Minibinder design against a Burkholderiales antitoxin domain

The binder covered a mostly helical surface of the target, where alanines, valines and a phenylalanine lay among lysine and arginine side chains. The target was an antitoxin Xre/MbcA/ParS toxin-binding domain-containing protein from Burkholderiales, and its sequence here may represent a single domain. All structures and binding effects described here were computed, not measured.

Target sequence: MPKAMVLGKATIQAAHALAISNAALARVIGLSEPTISRIASGARGIDPVSKAGQLALLLVRVFRSLDPLVGSDSKKRLDWLRSHNKALNGTPAVLIETPYGLVTTLSYLDGMRAAA

Starting minibinder, 94 residues: GKTIEEKFLEKVEKIKNKSPEEIKQMVKDFIEKGEVQKHAEGLSVEELQELYDSLFAIFFFGLSRLRPDLSDEEFLDGLYKLSGLIQKLFDKKQ

Predicted structure:
């Protein structure tokens, strides 16, 4: 399997684990919803060096950074994403839909992992 | 009983601190000891694809949980190597 296909599958797994719809995922990584559907079906991948691929890697890292902080508990993971976060001044599930919010959310999570 | 995912995750619990290559060998051993091959026999193309997708998900969650220290590139490379192993084993059996 080419690395682009692997990144496509990994992105879909992260989106499912974060309970992100195809519509939301399209906004996060800057692709159309029909393209997200083709990635989800395995009909295409995401090139890791593309802009969409770099955003996808950041989304995957959101999952990877959040998951250990909540002990791999899916309910706690979703509660964190969907709750207003005072330090971020916003809801992480919404913030990640822009590149600035995605990077800011990730930086916050990485900071929490380092302090843990 | 336990699903293939549950059986795989039990073995994955033992791979904490293992290198991507060691994880690859553990996955290969699990598949070759017949659990995946036994379930793959008699499956339709769609059922085989669903099994493949489930195994990839197990790899994704397992690698993420057991190796949170990996960089983005190392994580992608680890998934690439693990998914390649599964694909080769399915191709050999079909």
């Amino acid at each position: 399997m080419p690395k682009a296909m692997v990144l496509g599958k990994a992105t879909i797994q992260a989106a499912h684990a974060l309970a992100i719809s195809n519509a939301a995922l399209a906004r996060v990584i800057g692709l159309s919803e029909p393209t997200i559907s083709r990635i989800a079906s395995g009909a295409r991948g995401i090139d890791p060096v593309s802009k969409a691929g770099q955003l996808a890697l950041l989304l995957v890292r959101v999952f990877r950074s959040l998951d250990p902080l909540v002990g791999s508990d899916s309910k706690k993971r979703l509660d964190w994403l969907r709750s207003h976060n005072k330090a971020l001044n916003g809801t992480p599930a919404v913030l990640i839909e822009t590149p600035y919010g995605l990077v800011t959310t990730l930086s916050y999570l990485d900071g929490m992992r380092a302090a843990a | 009983g336990k699903t293939i995912e549950e059986k795989f995750l039990e073995k994955v619990e033992k791979i904490k601190n293992k290198s991507p290559e060691e994880i690859k060998q553990m996955v290969k051993d699990f598949i070759e000891k017949g659990e995946v091959q036994k379930h793959a026999e008699g499956l339709s193309v769609e059922e085989l694809q669903e099994l493949y997708d489930s195994l990839f998900a197990i790899f994704f969650f397992g690698l993420s949980r057991l190796r949170p220290d990996l960089s983005d590139e190392e994580f992608l490379d680890g998934l690439y190597k693990l998914s390649g192993l599964i694909q080769k084993l399915f191709d050999k059996k079909q």

The binder met the target through its fourth and fifth helices and the loop between them. Each variant was made from, and compared with, the best design so far, called the reference. Mutations always refer to the binder.

1. Relative to the reference, F75A with L79F was predicted to bind far worse. Binder Phe75 had rested against target Val60 and Arg64, while binder Leu79 had only grazed target Val6 and Ala10. The variant could not be placed reliably on the target. Removing one ring may have left a gap and adding another may have caused crowding, but the effects were not separated.

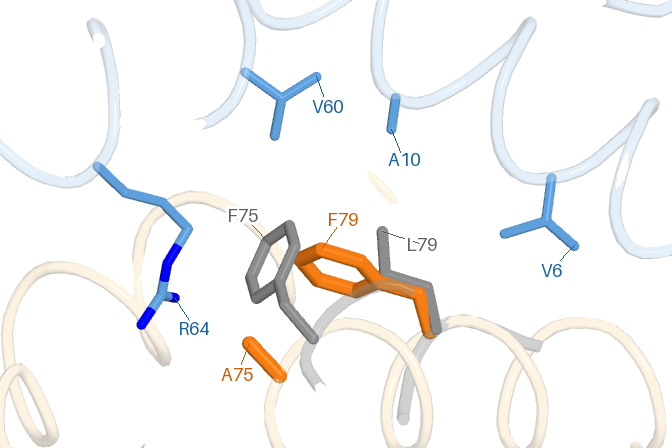
F75A and L79F, with old side chains in gray, new ones in orange, and target Val6, Ala10, Val60 and Arg64 in blue. Here and below, any dashes link polar atoms that lie close in one sampled model; the text follows the consensus of the predictions, so the two can differ.

2. As a variant of the reference, F60Q was a weaker binder in the prediction. On the fourth helix, Phe60 had spanned target Ala10, Gln13, Ala14, Val60 and Phe63. Glutamine kept only Ala10, adding a hydrogen bond to its backbone. That bond apparently did not compensate for uncovering a largely nonpolar patch.

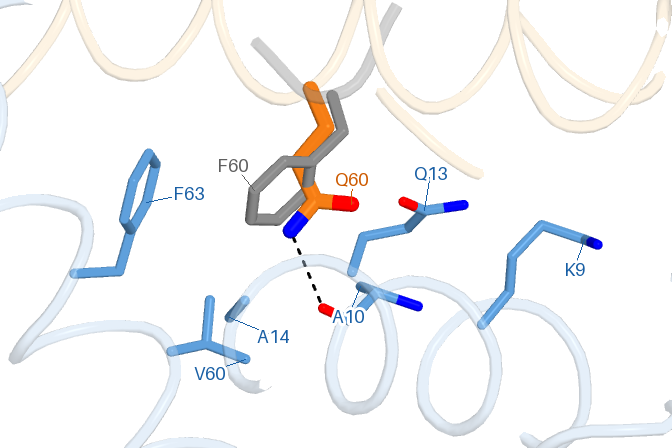
F60Q with target Ala10, Gln13, Ala14, Val60 and Phe63.

3. Per the calculations, Y52R appeared to be neutral, and it was not kept. The tyrosine had lain against target Met1 and Lys9, whereas arginine found no lasting partner. Binder Leu79 gained contact with target Val6, so either the tyrosine contributed little or this gain offset its loss.

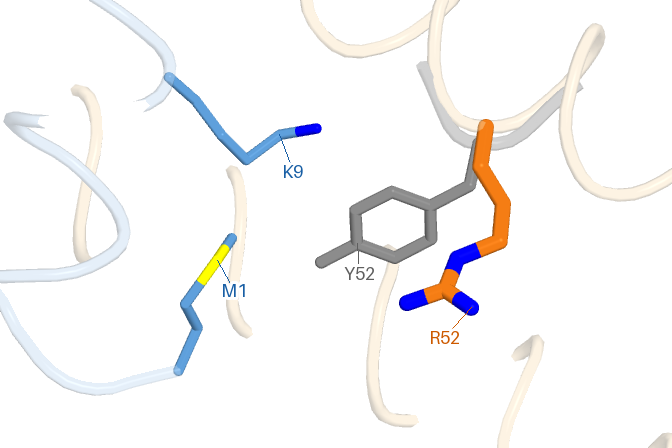
Y52R with target Met1 and Lys9.

4. Relative to the reference, F60I was expected to bind worse. Isoleucine retained target Ala10, Gln13 and Phe63 but did not reach Ala14 or Val60. Elsewhere, binder Ala57 met target Gln13, and binder Arg65 formed a salt bridge with target Asp67. The decline despite these gains suggested that position 60 needed a ring's breadth as well as nonpolar character.

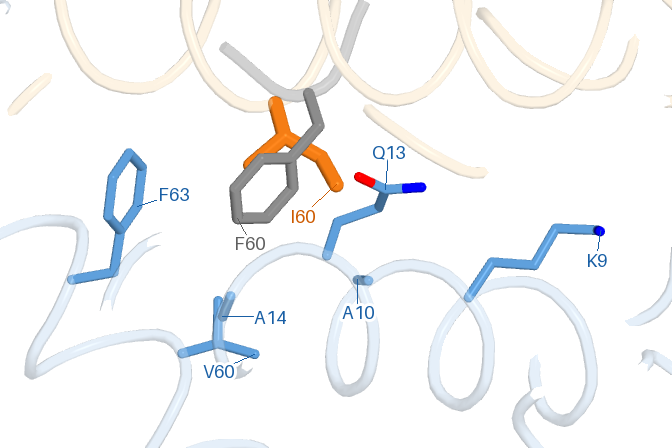
F60I with target Ala10, Gln13, Ala14, Val60 and Phe63.

5. The variant carrying D53L and P68I was modelled as a much weaker binder. Binder Asp53 had formed a salt bridge with target Lys9, and the backbone of binder Pro68 had hydrogen-bonded to target Arg113. No dependable bound arrangement emerged for the variant. Losing the charge pair, loosening a loop stiffened by proline, or both could have been responsible.

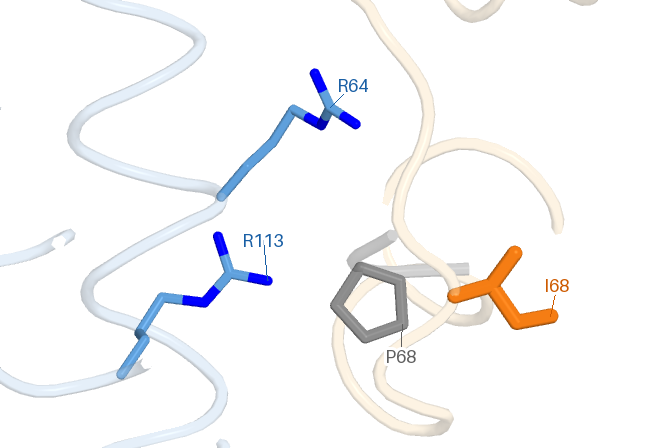
P68I with target Arg64 and Arg113.

6. Per the calculations, G34D with F59L appeared to boost binding greatly, and both mutations entered the reference. Neither position 34, on the third helix, nor position 59, on the fourth, held a steady contact with the target before or after. Binder Ser64 newly met target Phe63, but the contacts did not explain so large a gain. An effect on how the binder's own helices settled was possible, and neither mutation could be credited alone.

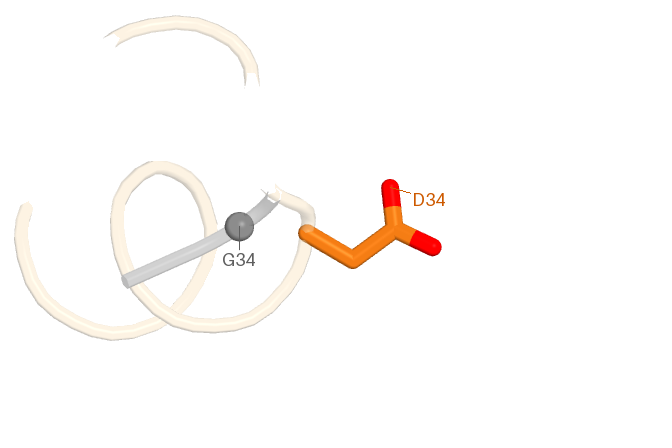
G34D, with the old binder laid onto the new pose and no target residue near enough to draw.

7. Relative to the new reference, F75Y was predicted to bind far worse. Tyrosine lay against target Val60 and Arg64 as phenylalanine had, but binder Phe60 lost target Val60 and binder Leu76 lost target Pro48. A hydroxyl is costly to bury without a hydrogen-bond partner, and this one may have disturbed a close nonpolar fit.

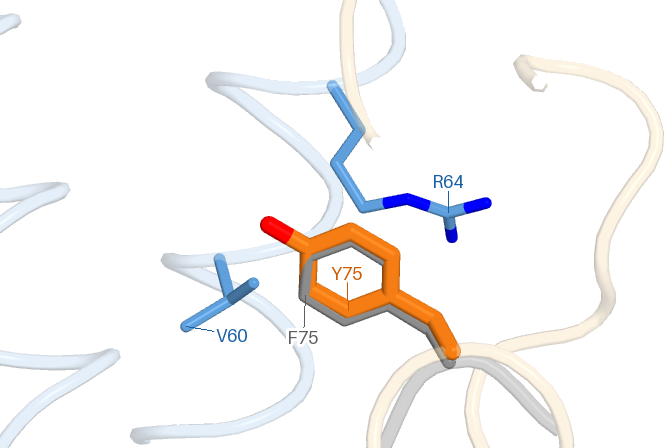
F75Y with target Val60 and Arg64.

8. As a variant of the reference, F56H with R65N was computed to be a much weaker binder. Phe56 had covered target Val6, Lys9, Ala10 and Gln13. Histidine kept Lys9 and Gln13, hydrogen-bonding to the latter, but left the nonpolar pair. Asn65 hydrogen-bonded to target Ser72, which arginine had only brushed. Binder Tyr52 and Leu76 lost target Met1 and Val6 respectively, and binder Asp77 lost its salt bridge with target Lys3. The new hydrogen bonds seemed a poor exchange for these losses.

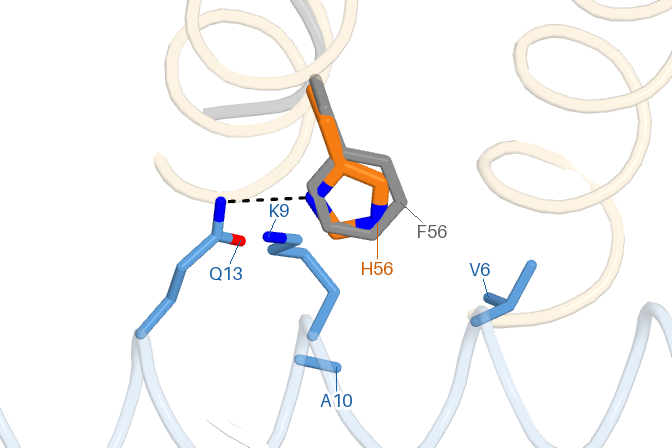
F56H with target Val6, Lys9, Ala10 and Gln13.

9. In the prediction, F60R appeared to compromise binding severely. With the ring gone from the patch around target Ala10, Ala14 and Phe63, the binder had no convincing placement. Burying a charge there was probably costlier than accommodating glutamine or isoleucine.

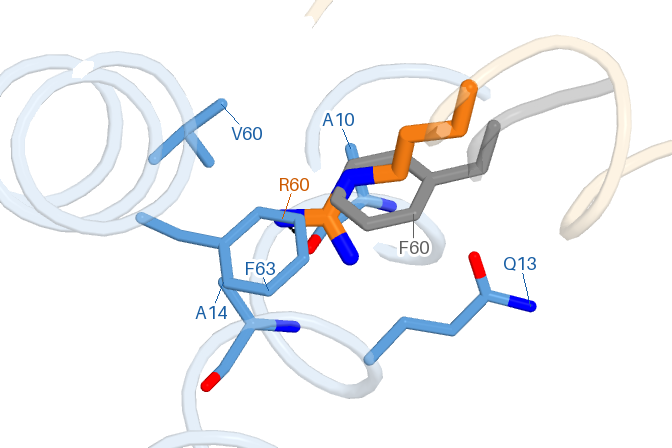
F60R with target Ala10, Gln13, Ala14, Val60 and Phe63.

10. Relative to the reference, S83M was expected to bind about the same, and it was not carried forward. Serine had made only glancing contact with target Met1 and Val6. Methionine formed no steady contact, so its extra nonpolar length apparently went unused.

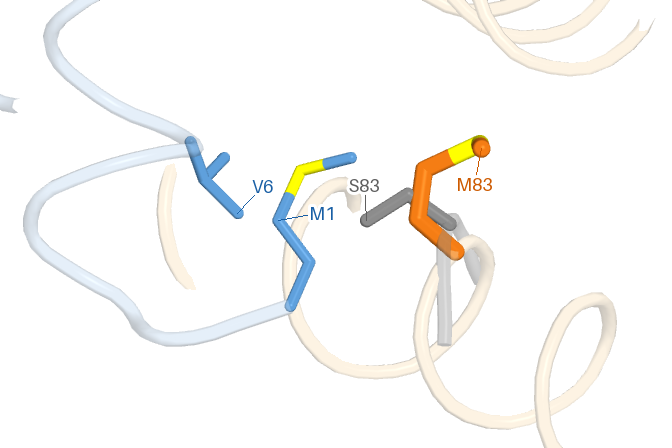
S83M with target Met1 and Val6.

11. The variant combining F56Q and L70Y was modelled as a far weaker binder. Gln56 kept target Lys9 but gave up Val6, Ala10 and Gln13, while Tyr70 preserved the loop's backbone hydrogen bond to target Arg64. Binder Tyr52, Phe75 and Leu76 also lost contacts, although binder Phe61 and Arg65 gained some. As in variant 8, a polar residue seemed ill suited to position 56, but the accompanying mutation could have contributed.

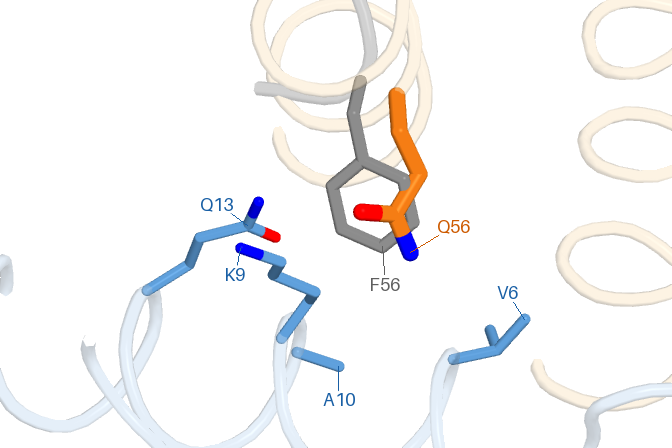
F56Q with target Val6, Lys9, Ala10 and Gln13.

12. Per the calculations, D72E appeared to be neutral, and the reference kept aspartate. Asp72 had formed salt bridges with target Arg61 and Arg64. The longer glutamate touched both but bridged only to Arg64, while binder Arg67 gained a backbone hydrogen bond to that same arginine. Either acid seemed to suit this positively charged area.

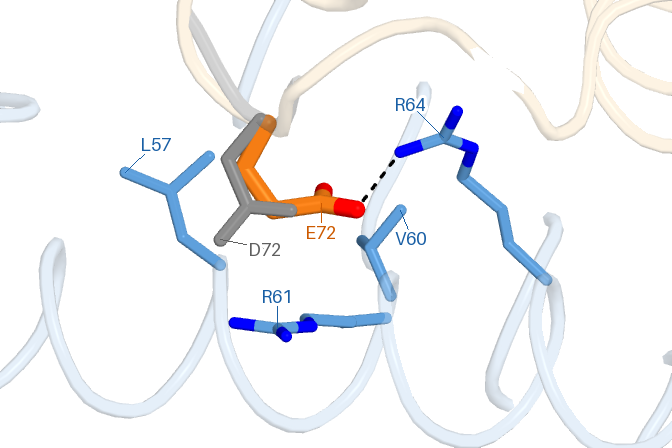
D72E with target Leu57, Val60, Arg61 and Arg64.

13. Relative to the reference, F61K with F75Y was predicted to bind worse. Phe61 had covered target Ala17 and Phe63, whereas lysine merely skimmed Gln13. Tyr75 stayed against target Val60 and Arg64, and binder Phe60 again lost Val60. Because F75Y alone had caused a larger decline, this result did not show that F61K was harmful. The contacts did not explain the milder outcome.

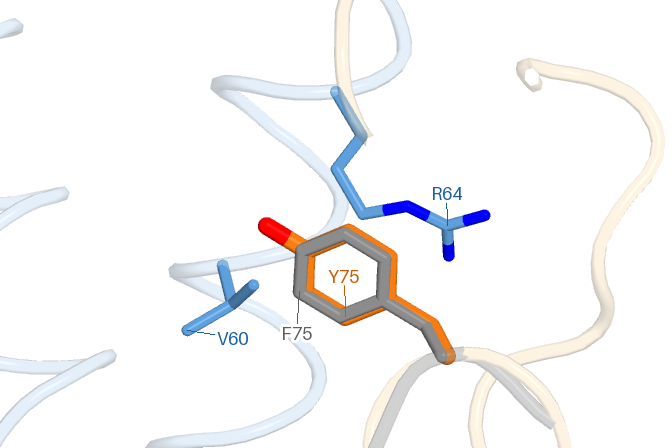
F75Y with target Val60 and Arg64.

14. As a variant of the reference, A57K was a stronger binder in the prediction, and it was kept alongside G34D and F59L. Alanine had scarcely reached target Gln13, but lysine lay against it, plausibly through its long hydrocarbon stem. Binder Phe61, Pro68 and Ser83 gained contacts with target Gln13, Pro68 and Met1 respectively. Binder Phe56, Phe60 and Leu76 respectively lost target Gln13, Val60 and Val6, suggesting that those particular contacts were dispensable.

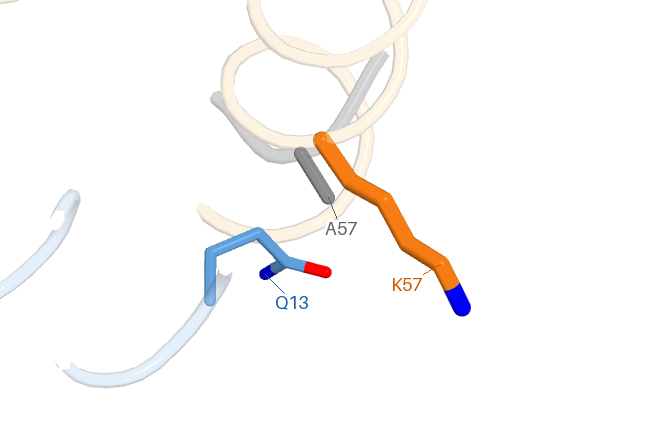
A57K with target Gln13.

15. Per the calculations, F60L with F61E appeared to compromise binding. Leu60 held target Ala10 and Phe63 but lost Gln13 and Ala14. Phe61 had lain against target Gln13, Ala17 and Phe63, whereas glutamate only grazed Phe63 and the like-charged Asp67. Binder Pro68 also lost its hydrogen bond to target Arg113, among other shifts. Reduced nonpolar coverage was a likely cause, though each mutation's share was unknown.

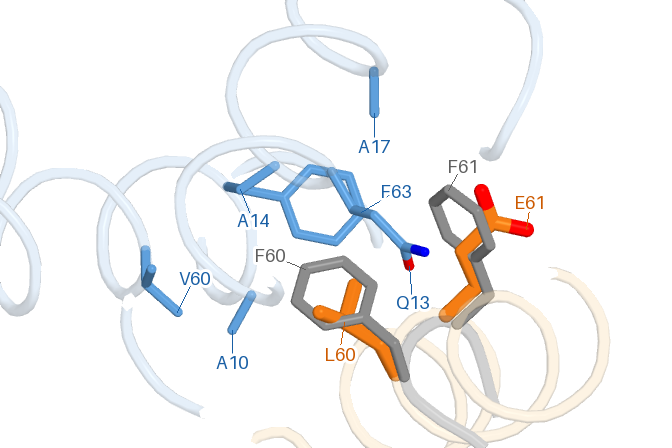
F60L and F61E with target Ala10, Gln13, Ala14, Ala17 and Phe63.

16. Relative to the reference, D53E with R65I was expected to bind worse. Glu53 preserved the salt bridge with target Lys9, and Ile65, like arginine, made only marginal contact with target Asp67 and Ser72. These unchanged contacts left the decline unexplained.

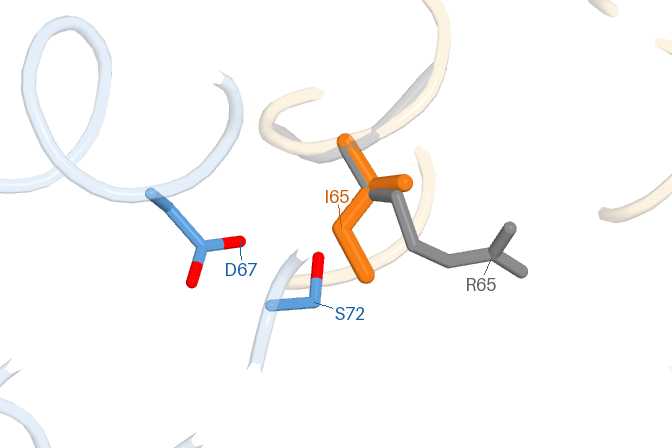
R65I with target Asp67 and Ser72.

The best design was variant 14, carrying G34D, F59L and A57K. It was predicted to bind far better than the starting design, and its interface was modelled with confidence.

Final sequence: GKTIEEKFLEKVEKIKNKSPEEIKQMVKDFIEKDEVQKHAEGLSVEELQELYDSLFKILFFGLSRLRPDLSDEEFLDGLYKLSGLIQKLFDKKQ

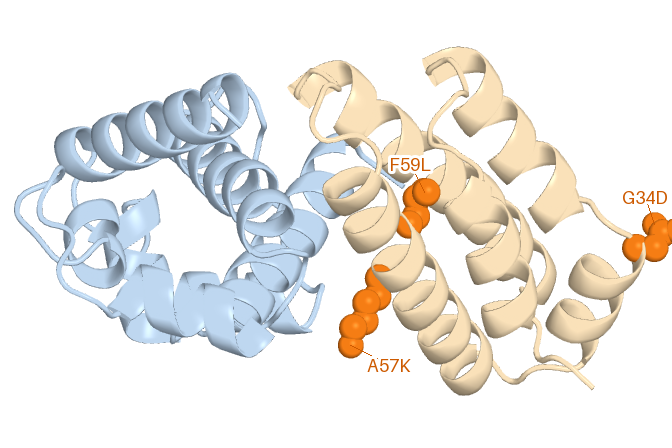
The final complex, with the target in pale blue, the binder in pale orange and the side chains changed by G34D, A57K and F59L as orange spheres.

The predictions favored a binder that laid phenylalanine rings over the target's nonpolar patches. Single mutations supported Phe60, over target Ala10, Ala14 and Phe63, and Phe75, against target Val60 and Arg64. Support for binder Phe56 came only from paired mutations, and that for Phe61 was weaker still. Around this core, the favored design had Lys57 against target Gln13, Asp53 facing target Lys9, an acid at position 72 facing target Arg61 and Arg64, and loop backbone hydrogen bonds to target Arg64 and Arg113. Binder Asp34 and Leu59 were favored as a pair despite making no steady target contact. The predictions argued against smaller, polar or charged side chains at position 60, a hydroxyl on the ring at 75 and, less certainly, polar replacements at 56.